# A nanobody interface on a four-helix bundle protein from Marivirga

The target is a four-helix bundle protein from Marivirga, possibly a single domain of it, with the sequence: MHKFQDLDIWKRGSDLGESVYNVSAHFPSEVKFGLTSQLRRSAVSIPSNISKGAGRNSNKEFNHILGMSLGSLAEVQTQIVLASKFKFITEKNKNQLVEEIEVLRRMMYSFHQKVFV

The starting nanobody, numbered sequentially rather than by an antibody scheme, is: QVQLQESGGGLVQAGGSLRLSCAASEHTFSILAVGWFRQAPGKEREFVAAIKLSDGSTYYADSVKGRFTISRDNAKRTQYLQMSSLKPEDTAVYYCAASKLLAGYSNAEYYDYWGQGTQVTVSS

This is the structural model for those sequences.
Amino acid sequence: MHKFQDLDIWKRGSDLGESVYNVSAHFPSEVKFGLTSQLRRSAVSIPSNISKGAGRNSNKEFNHILGMSLGSLAEVQTQIVLASKFKFITEKNKNQLVEEIEVLRRMMYSFHQKVFV
Amino acid sequence: QVQLQESGGGLVQAGGSLRLSCAASEHTFSILAVGWFRQAPGKEREFVAAIKLSDGSTYYADSVKGRFTISRDNAKRTQYLQMSSLKPEDTAVYYCAASKLLAGYSNAEYYDYWGQGTQVTVSS
Repeated sequence: MHKFQDLDIWKRGSDLGESVYNVSAHFPSEVKFGLTSQLRRSAVSIPSNISKGAGRNSNKEFNHILGMSLGSLAEVQTQIVLASKFKFITEKNKNQLVEEIEVLRRMMYSFHQKVFV
Repeated sequence: QVQLQESGGGLVQAGGSLRLSCAASEHTFSILAVGWFRQAPGKEREFVAAIKLSDGSTYYADSVKGRFTISRDNAKRTQYLQMSSLKPEDTAVYYCAASKLLAGYSNAEYYDYWGQGTQVTVSS
């Protein structure tokens, strides 16, 4: 079993979740039950699935759950880009989040390779 | 608007210590990390240290590891940089910074709010 709190992908995923909650706190109330809730759900799913996968007894199960985290990461990226197009966040903050998302994606691919090789 | 004010700079002998403080305005509810950068004359601004507010995780530039300690008093909205074993190379204007995001702690572009700076001079 993996100790998920020691995983860099978990730590960065958790940080991304904090960042998403912070910036989306200022989204218009009109999108509370739309974009805001979807973005926050997808963001929480990233570290949640990493921790779930780390609790599995096999690397095969871990890898499957990591795939779910990668899917959630792609959702967050899309929703951040949309939030920027709607002017809910600044282009600076969107670029910062997208850059961190790209780093995290590369780390998750690298982690997957290490676990199975 | 978040306003940051540094204090505690001054002149110190090599090998000495200083404690820098950075106080934030009452409207700091949207920051997630705070940090310190420094800029010596003729050089680019460089990262010194950062602290994540939610869990106190710390990050340091290699040049200051083991000599500087960043800390935060969330109740006072104040962060501190304890500098020890100071060298002439540490002479710079020190800037407090704060970020709304947890990404790239060493990248000055990721900080949203900046103080005006406080001078630290280390004599040989």

All structures and binding changes described here are computed predictions for each variant, not measurements.

## CDR3 at the target's Asp15 and Glu18

The first variant mutates Leu102 to Lys in the binder's CDR3, and the computed result is much weaker binding. Leu102 rests against the target's Asp15 and Glu18 and makes a backbone hydrogen bond to its Ser19. Lysine would seem to suit this acidic patch, but the variant cannot be placed reliably on the target. In this setting, a flexible, charged side chain apparently does not make up for the leucine's packing.

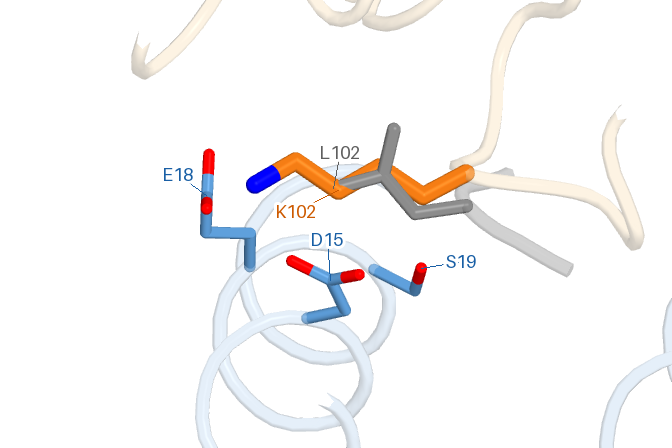
Leu102 to Lys, laid onto the earlier pose near Asp15, Glu18 and Ser19, with the old side chain gray, the new one orange and target residues blue. Throughout, dashed lines are the polar contacts of just the one model drawn; the text follows the consensus of the predictions, so the two can differ.

With Ser30 to Arg, Leu102 to Arg, Tyr105 to Ala and Asp112 to Glu, the interface is predicted to become far weaker. The original residues span the site: Ser30 in CDR1 bonds through the backbone to target Asn22, Tyr105 hydrogen-bonds to target Asp15, and Asp112 forms a salt bridge with target Lys92. No dependable complex emerges, and the four mutations cannot be judged separately.

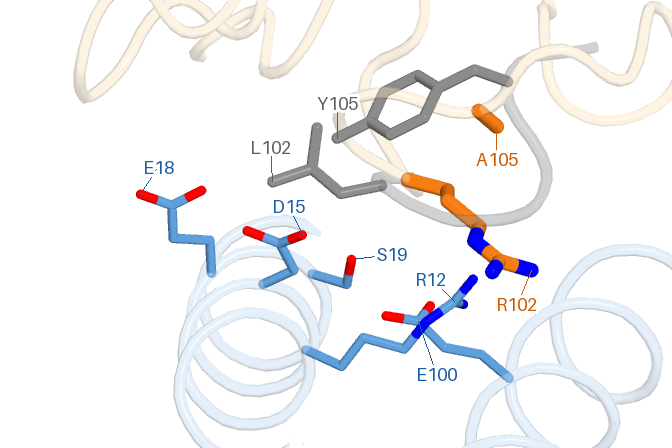
Leu102 to Arg and Tyr105 to Ala, with target Arg12, Asp15, Glu18, Ser19 and Glu100.

Two changes are made next, Leu102 to Lys and Ala103 to Asn, and the expected outcome is a steep decline in binding. Ala103 lies against the target's Glu100, and asparagine is larger and more polar. The binding mode is again uncertain, so the asparagine does not rescue the lysine.

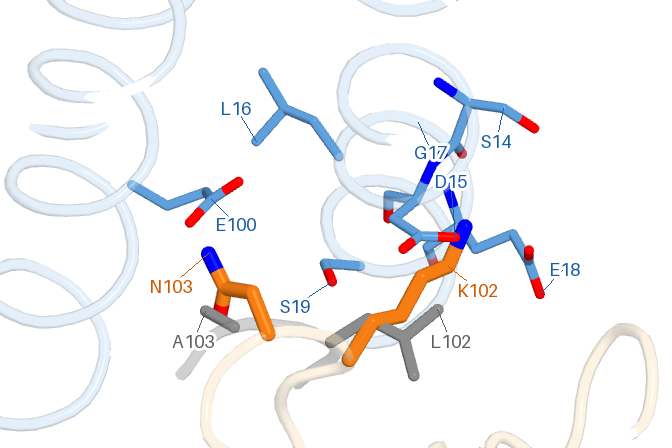
Leu102 to Lys and Ala103 to Asn, laid onto the earlier pose beside target Ser14 through Ser19 and Glu100.

Swapping Lys100 to Glu and Leu102 to Phe yields a much weaker predicted binder. Lys100 makes a backbone hydrogen bond to the target's Asn22, which glutamate could in principle keep. However, the variant reverses a charge near an acidic surface and enlarges residue 102, and either could explain why it finds no clear position.

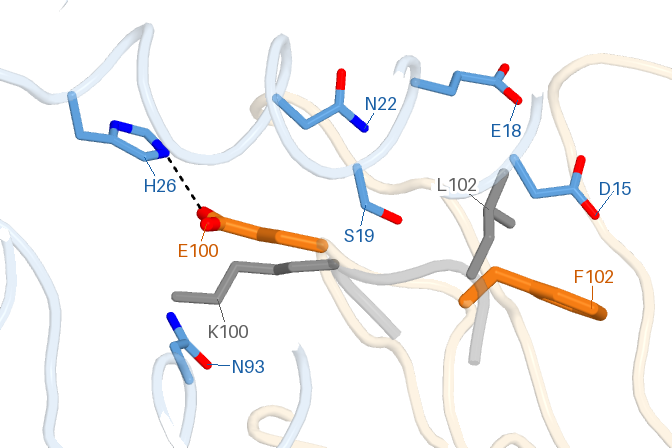
Lys100 to Glu and Leu102 to Phe, with target Asp15, Glu18, Ser19, Asn22, His26 and Asn93.

## The binder's contacts along both helical stretches

Compared with the working design, still the starting sequence, the binder carrying Leu101 to Val shows essentially no change in predicted affinity. Leu101 reaches between two helical stretches of the target, touching Ser19 on one and Gln96 and Leu97 on the other. The shorter valine keeps only Leu97, suggesting that this hydrophobic contact is the one that matters most here. The mutation is not adopted.

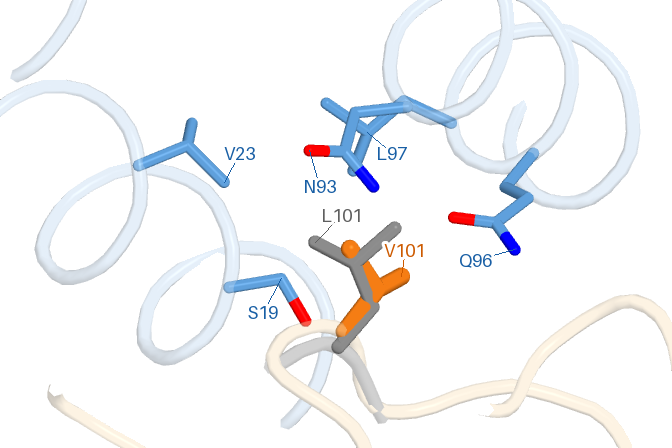
Leu101 to Val, with target Ser19, Val23, Asn93, Gln96 and Leu97.

In modelled binding, the Leu102 to Phe variant is severely impaired. Phenylalanine retains the hydrophobic character that leucine brings to the target's Asp15 and Glu18, yet no convincing arrangement is found. Shape therefore seems to matter, and a rigid ring may not fit so close to the helix. This mutation alone could account for the loss seen when it accompanied Glu100.

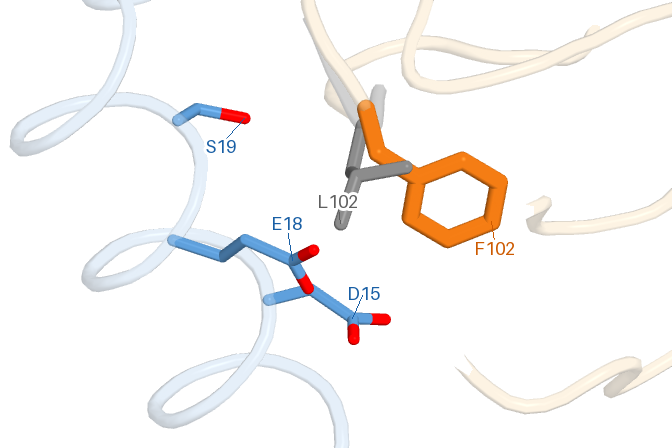
Leu102 to Phe, with target Asp15, Glu18 and Ser19.

For Leu101 to Ala together with Tyr110 to Ala, the calculation gives far weaker binding. Tyr110 lies against the target's Gln96 and hydrogen-bonds to its Glu99, while Leu101 covers target Gln96 and Leu97. Truncating both probably removes too much contact with that helix, although the placement is too uncertain to show it.

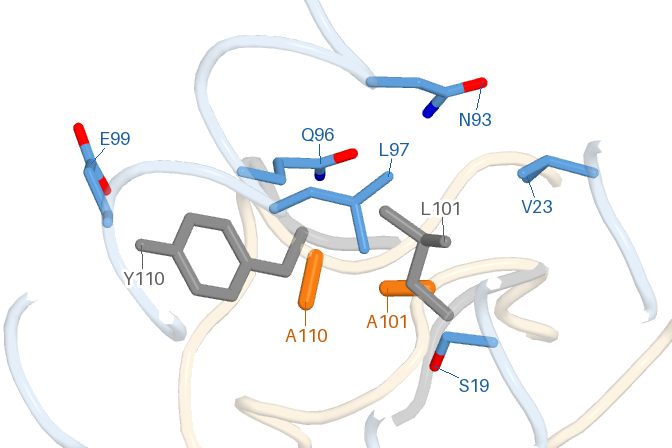
Leu101 to Ala and Tyr110 to Ala, laid onto the earlier pose near target Ser19, Val23, Asn93, Gln96, Leu97 and Glu99.

Under Leu32 to Phe and Leu102 to Arg, the interface is expected to weaken greatly. Leu32, in CDR1, sits against the target's Glu18 and Asn22, so the two leucines cover adjoining parts of one helix. Enlarging both may crowd that surface, but with no trustworthy complex the cause remains open.

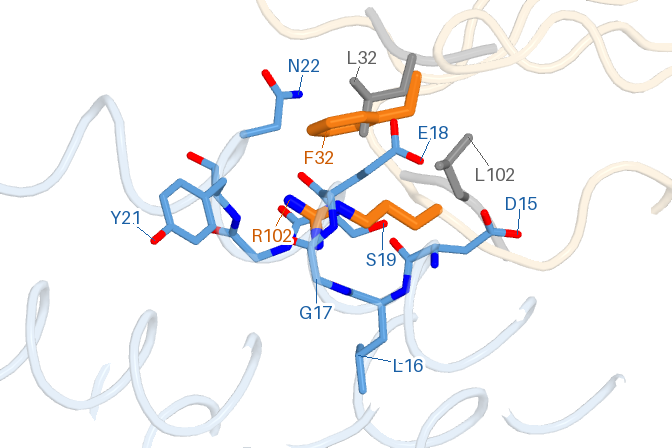
Leu32 to Phe and Leu102 to Arg, laid onto the earlier pose along target Asp15 through Asn22.

## CDR1, CDR2 and the flanks of CDR3

The binder next receives Lys52 to Asn, Ser54 to Tyr, Leu101 to Tyr and Glu109 to Gln, and the predicted outcome is a large decline. In CDR2, Lys52 forms salt bridges with the target's Asp15 and Glu18, and Ser54 hydrogen-bonds to that Glu18. Glu109 makes a backbone hydrogen bond to target Gln96. The variant has no settled orientation, plausibly because it removes a complementary charge while adding two bulky rings.

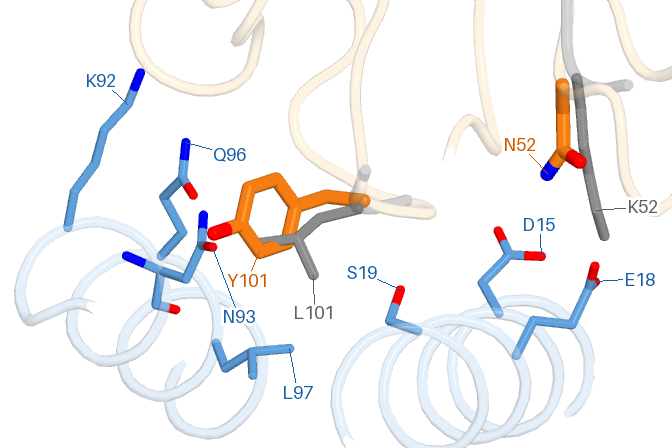
Lys52 to Asn and Leu101 to Tyr, laid onto the earlier pose near target Asp15, Glu18, Ser19, Lys92, Asn93, Gln96 and Leu97.

Introducing Leu32 to Phe with Lys100 to Leu leaves a far weaker binder in the prediction. Both original residues meet the target's Asn22, Leu32 by packing and Lys100 through the backbone. The variant cannot be positioned with any certainty, and the old contacts do not reveal why.

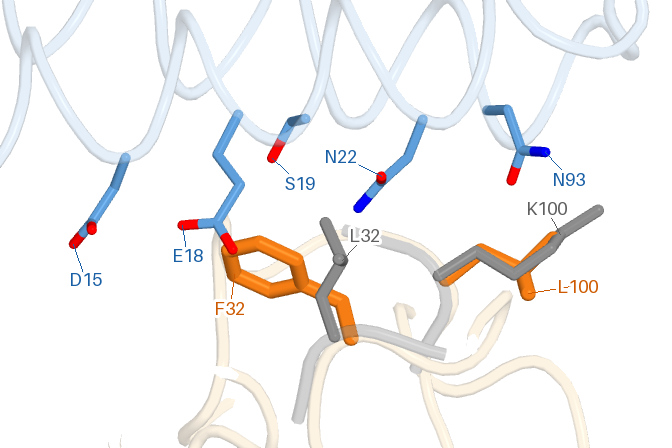
Leu32 to Phe and Lys100 to Leu, with target Asp15, Glu18, Ser19, Asn22 and Asn93.

Relative to the working design, the binder with Leu102 to His and Tyr111 to Glu shows a major loss of computed affinity. Tyr111 only grazes the target's Lys92, and a glutamate might pair with that charge, but no reliable complex forms. Histidine, like phenylalanine, puts a ring at position 102 and may fit poorly, although its effect is not isolated.

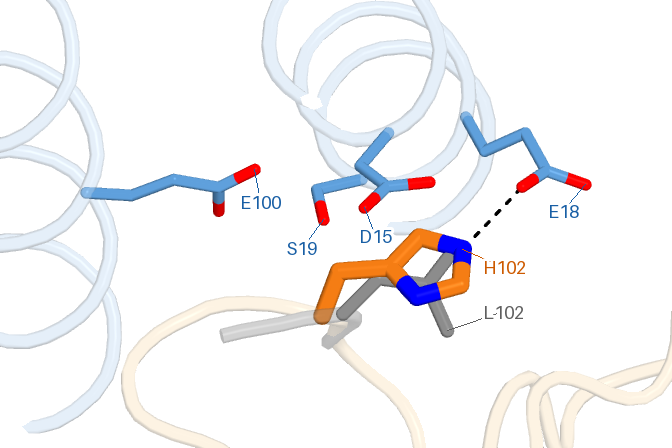
Leu102 to His, with target Asp15, Glu18, Ser19 and Glu100.

## CDR3 from the target's Asn22 to its Gln96

The variant combining Lys100 to Leu and Leu101 to Val is improved in predicted binding. Leu100 preserves the backbone hydrogen bond to the target's Asn22, while Val101 touches target Asn93 and Leu97, giving up Ser19 and Gln96. Since valine alone was neutral, the gain presumably comes from Leu100 or from the pairing. An uncharged side chain may be easier to bury near the target's Val23. Both mutations enter the working design.

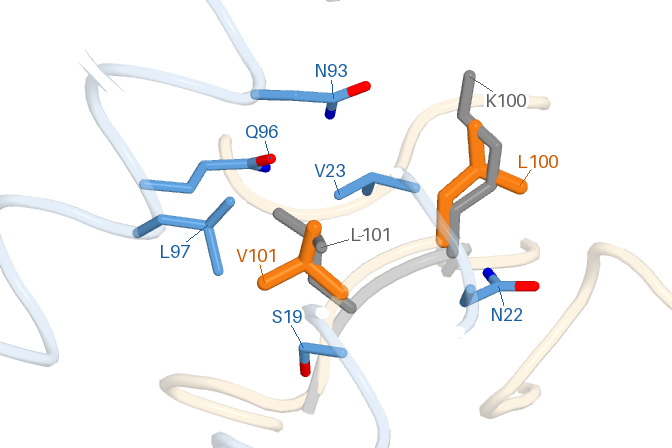
Lys100 to Leu and Leu101 to Val, with target Ser19, Asn22, Val23, Asn93, Gln96 and Leu97.

Computed binding for Tyr110 to Glu is tighter. The tyrosine's packing against target Gln96 and its hydrogen bond to target Glu99 disappear. Glutamate keeps a backbone hydrogen bond to Gln96 and adds a side-chain one, and the binder's Val101 now also meets Gln96. A polar partner seems to suit this amide better than an aromatic ring does, and Glu110 is carried forward.

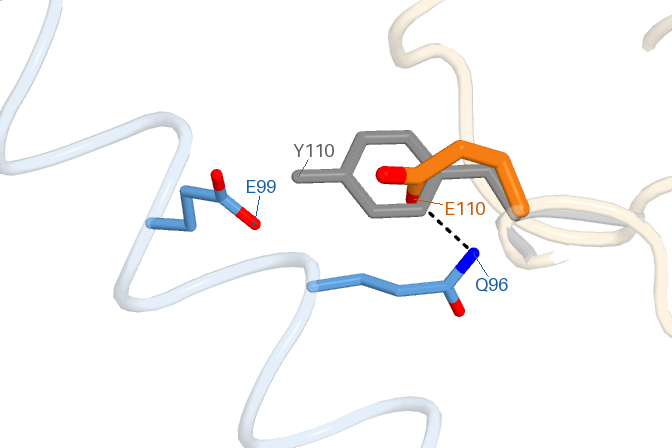
Tyr110 to Glu, with target Gln96 and Glu99.

With Phe29 to Pro and Val101 to Leu, the modelled interface becomes weaker. Phe29 in CDR1 rests on the target's His26, whereas proline makes no lasting contact. Leu101 adds target Ser19 to the valine's contacts, and the binder's Tyr105 regains its hydrogen bond to target Asp15. However, Leu32 leaves target Ser19, and Glu109 loses a backbone bond to target Lys92. Leucine and valine were earlier equivalent at 101, which makes the proline the likelier cause, without proving it.

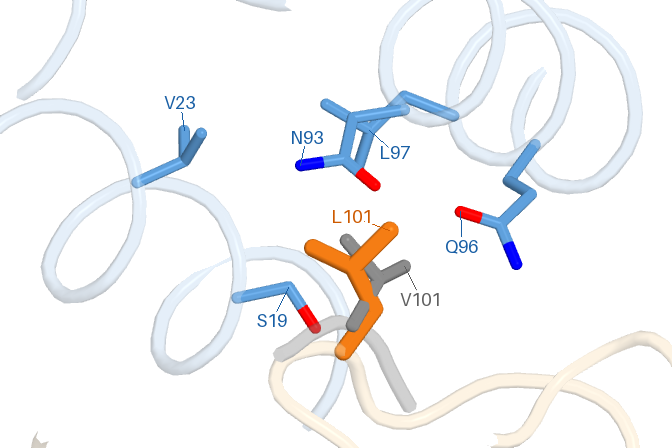
Val101 to Leu, with target Ser19, Val23, Asn93, Gln96 and Leu97.

## The three loops around the target's acidic patch

The working design is altered by Lys52 to Asp and Gly104 to Lys, and the expected result is a sharp decline in binding. Aspartate replaces the salt bridges to the target's Asp15 and Glu18 with probable repulsion. Gly104 only brushes target Glu100, and a side chain there could strain the loop. No credible binding mode remains, as with the earlier variant lacking Lys52, though neither changes that residue alone.

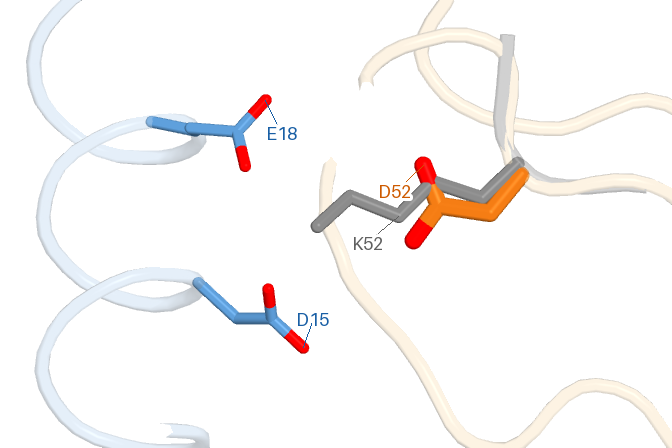
Lys52 to Asp, laid onto the earlier pose beside target Asp15 and Glu18.

Placing Leu102 to Lys in the working design, which now holds Leu100, Val101 and Glu110, gives a much weaker predicted binder. Leu102 still covers the target's Asp15 and Glu18, and its replacement again leaves the complex undefined. The adopted mutations evidently do not compensate for it.

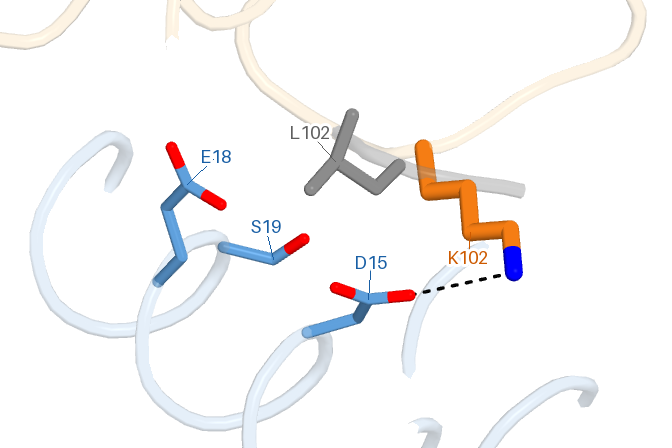
Leu102 to Lys, with target Asp15, Glu18 and Ser19.

Against the working design, the binder carrying Leu32 to Phe, Leu53 to Trp, Leu102 to Lys and Tyr111 to Trp shows a gain in predicted affinity. Lys102 packs against and forms a salt bridge with the target's Asp15, and keeps the backbone bond to its Ser19, despite lying near the like charge of its Arg12. Residue 32 shifts from target Ser19 and Asn22 to Asp15 and Glu18. Trp111 retains a backbone hydrogen bond to target Lys92, and residue 53 in CDR2 has no steady contact before or after.

Neighbouring contacts also move. The backbone bond to target Asn22 passes from Ser30 to Ile31, Leu100 gains target Val23, Val101 exchanges target Asn93 for Ser19, and Ala103 leaves target Glu100. One reading is that Phe32 takes over the packing once supplied by Leu102, freeing lysine to pair with the acid. This would fit the poorer results of each without the other, but the tryptophans may also contribute. All four mutations are adopted.

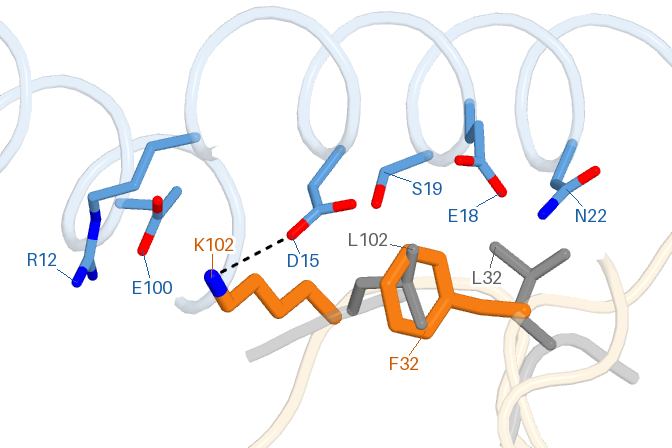
Leu32 to Phe and Leu102 to Lys, with target Arg12, Asp15, Glu18, Ser19, Asn22 and Glu100.

Modelled binding of the variant with Phe32 to Trp, Ser54 to Gly, Leu100 to Trp and Lys102 to Asn is greatly impaired. It removes the Ser54 hydrogen bond to target Glu18 and the Lys102 salt bridge to target Asp15. It also adds bulk where Phe32 covers those acids and where Leu100 lies against target Val23 and His26. No reliable placement results, and any of these changes could be responsible.

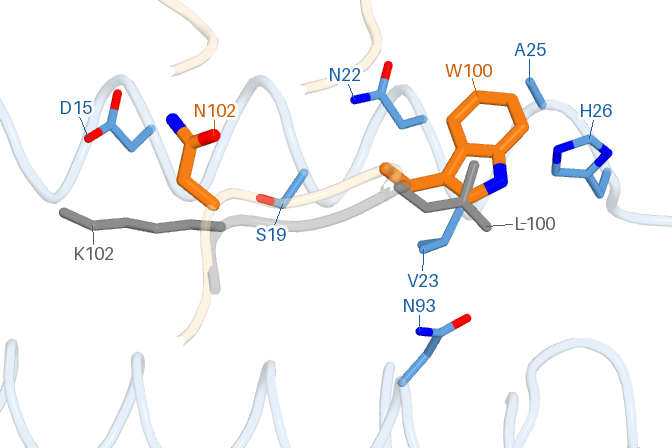
Leu100 to Trp and Lys102 to Asn, laid onto the earlier pose near target Asp15, Ser19, Asn22, Val23, Ala25, His26 and Asn93.

## What the target asks of a binder

The best design carries Phe32, Trp53, Leu100, Val101, Lys102, Glu110 and Trp111. It is predicted to bind far better than the starting nanobody, with a confidently modelled interface.

Its sequence is: QVQLQESGGGLVQAGGSLRLSCAASEHTFSIFAVGWFRQAPGKEREFVAAIKWSDGSTYYADSVKGRFTISRDNAKRTQYLQMSSLKPEDTAVYYCAASLVKAGYSNAEEWDYWGQGTQVTVSS

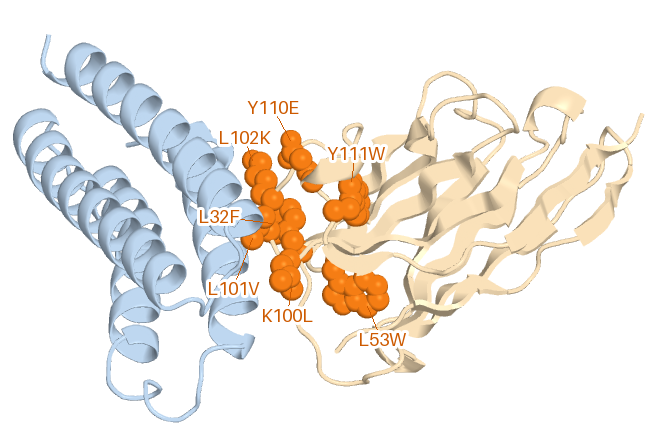
The final complex, with the target pale blue, the binder pale orange and side chains that differ from the start shown as orange spheres.

At the target's Asp15 and Glu18, the predictions favor positive charge accompanied by close packing. The binder's Lys52 pairs with both acids, Ser54 hydrogen-bonds to Glu18, and Phe32 covers them while Lys102 pairs with Asp15. Lysine at 102 is favored only in the company of Phe32 and the two tryptophans. Otherwise, leucine is preferred there.

Across the middle of the site, the predictions favor aliphatic side chains of moderate size: Leu100 against target Val23 and His26, and Val101 against target Ser19, Gln96 and Leu97. Polar contacts hold the remainder. Binder residues 31 and 100 make backbone bonds to target Asn22, residues 109 and 111 to target Lys92, and Glu110, preferred over tyrosine, to target Gln96. The binder's Asp112 adds a salt bridge to target Lys92 and a hydrogen bond to target Asn93.

The predictions most directly disfavor phenylalanine at 102, or lysine introduced there alone. With less certainty, because they appear only in combinations, they also disfavor losing Lys52, arginine or histidine at 102, large rings at 100 or 101, proline at 29, and trimming both 101 and 110 to alanine.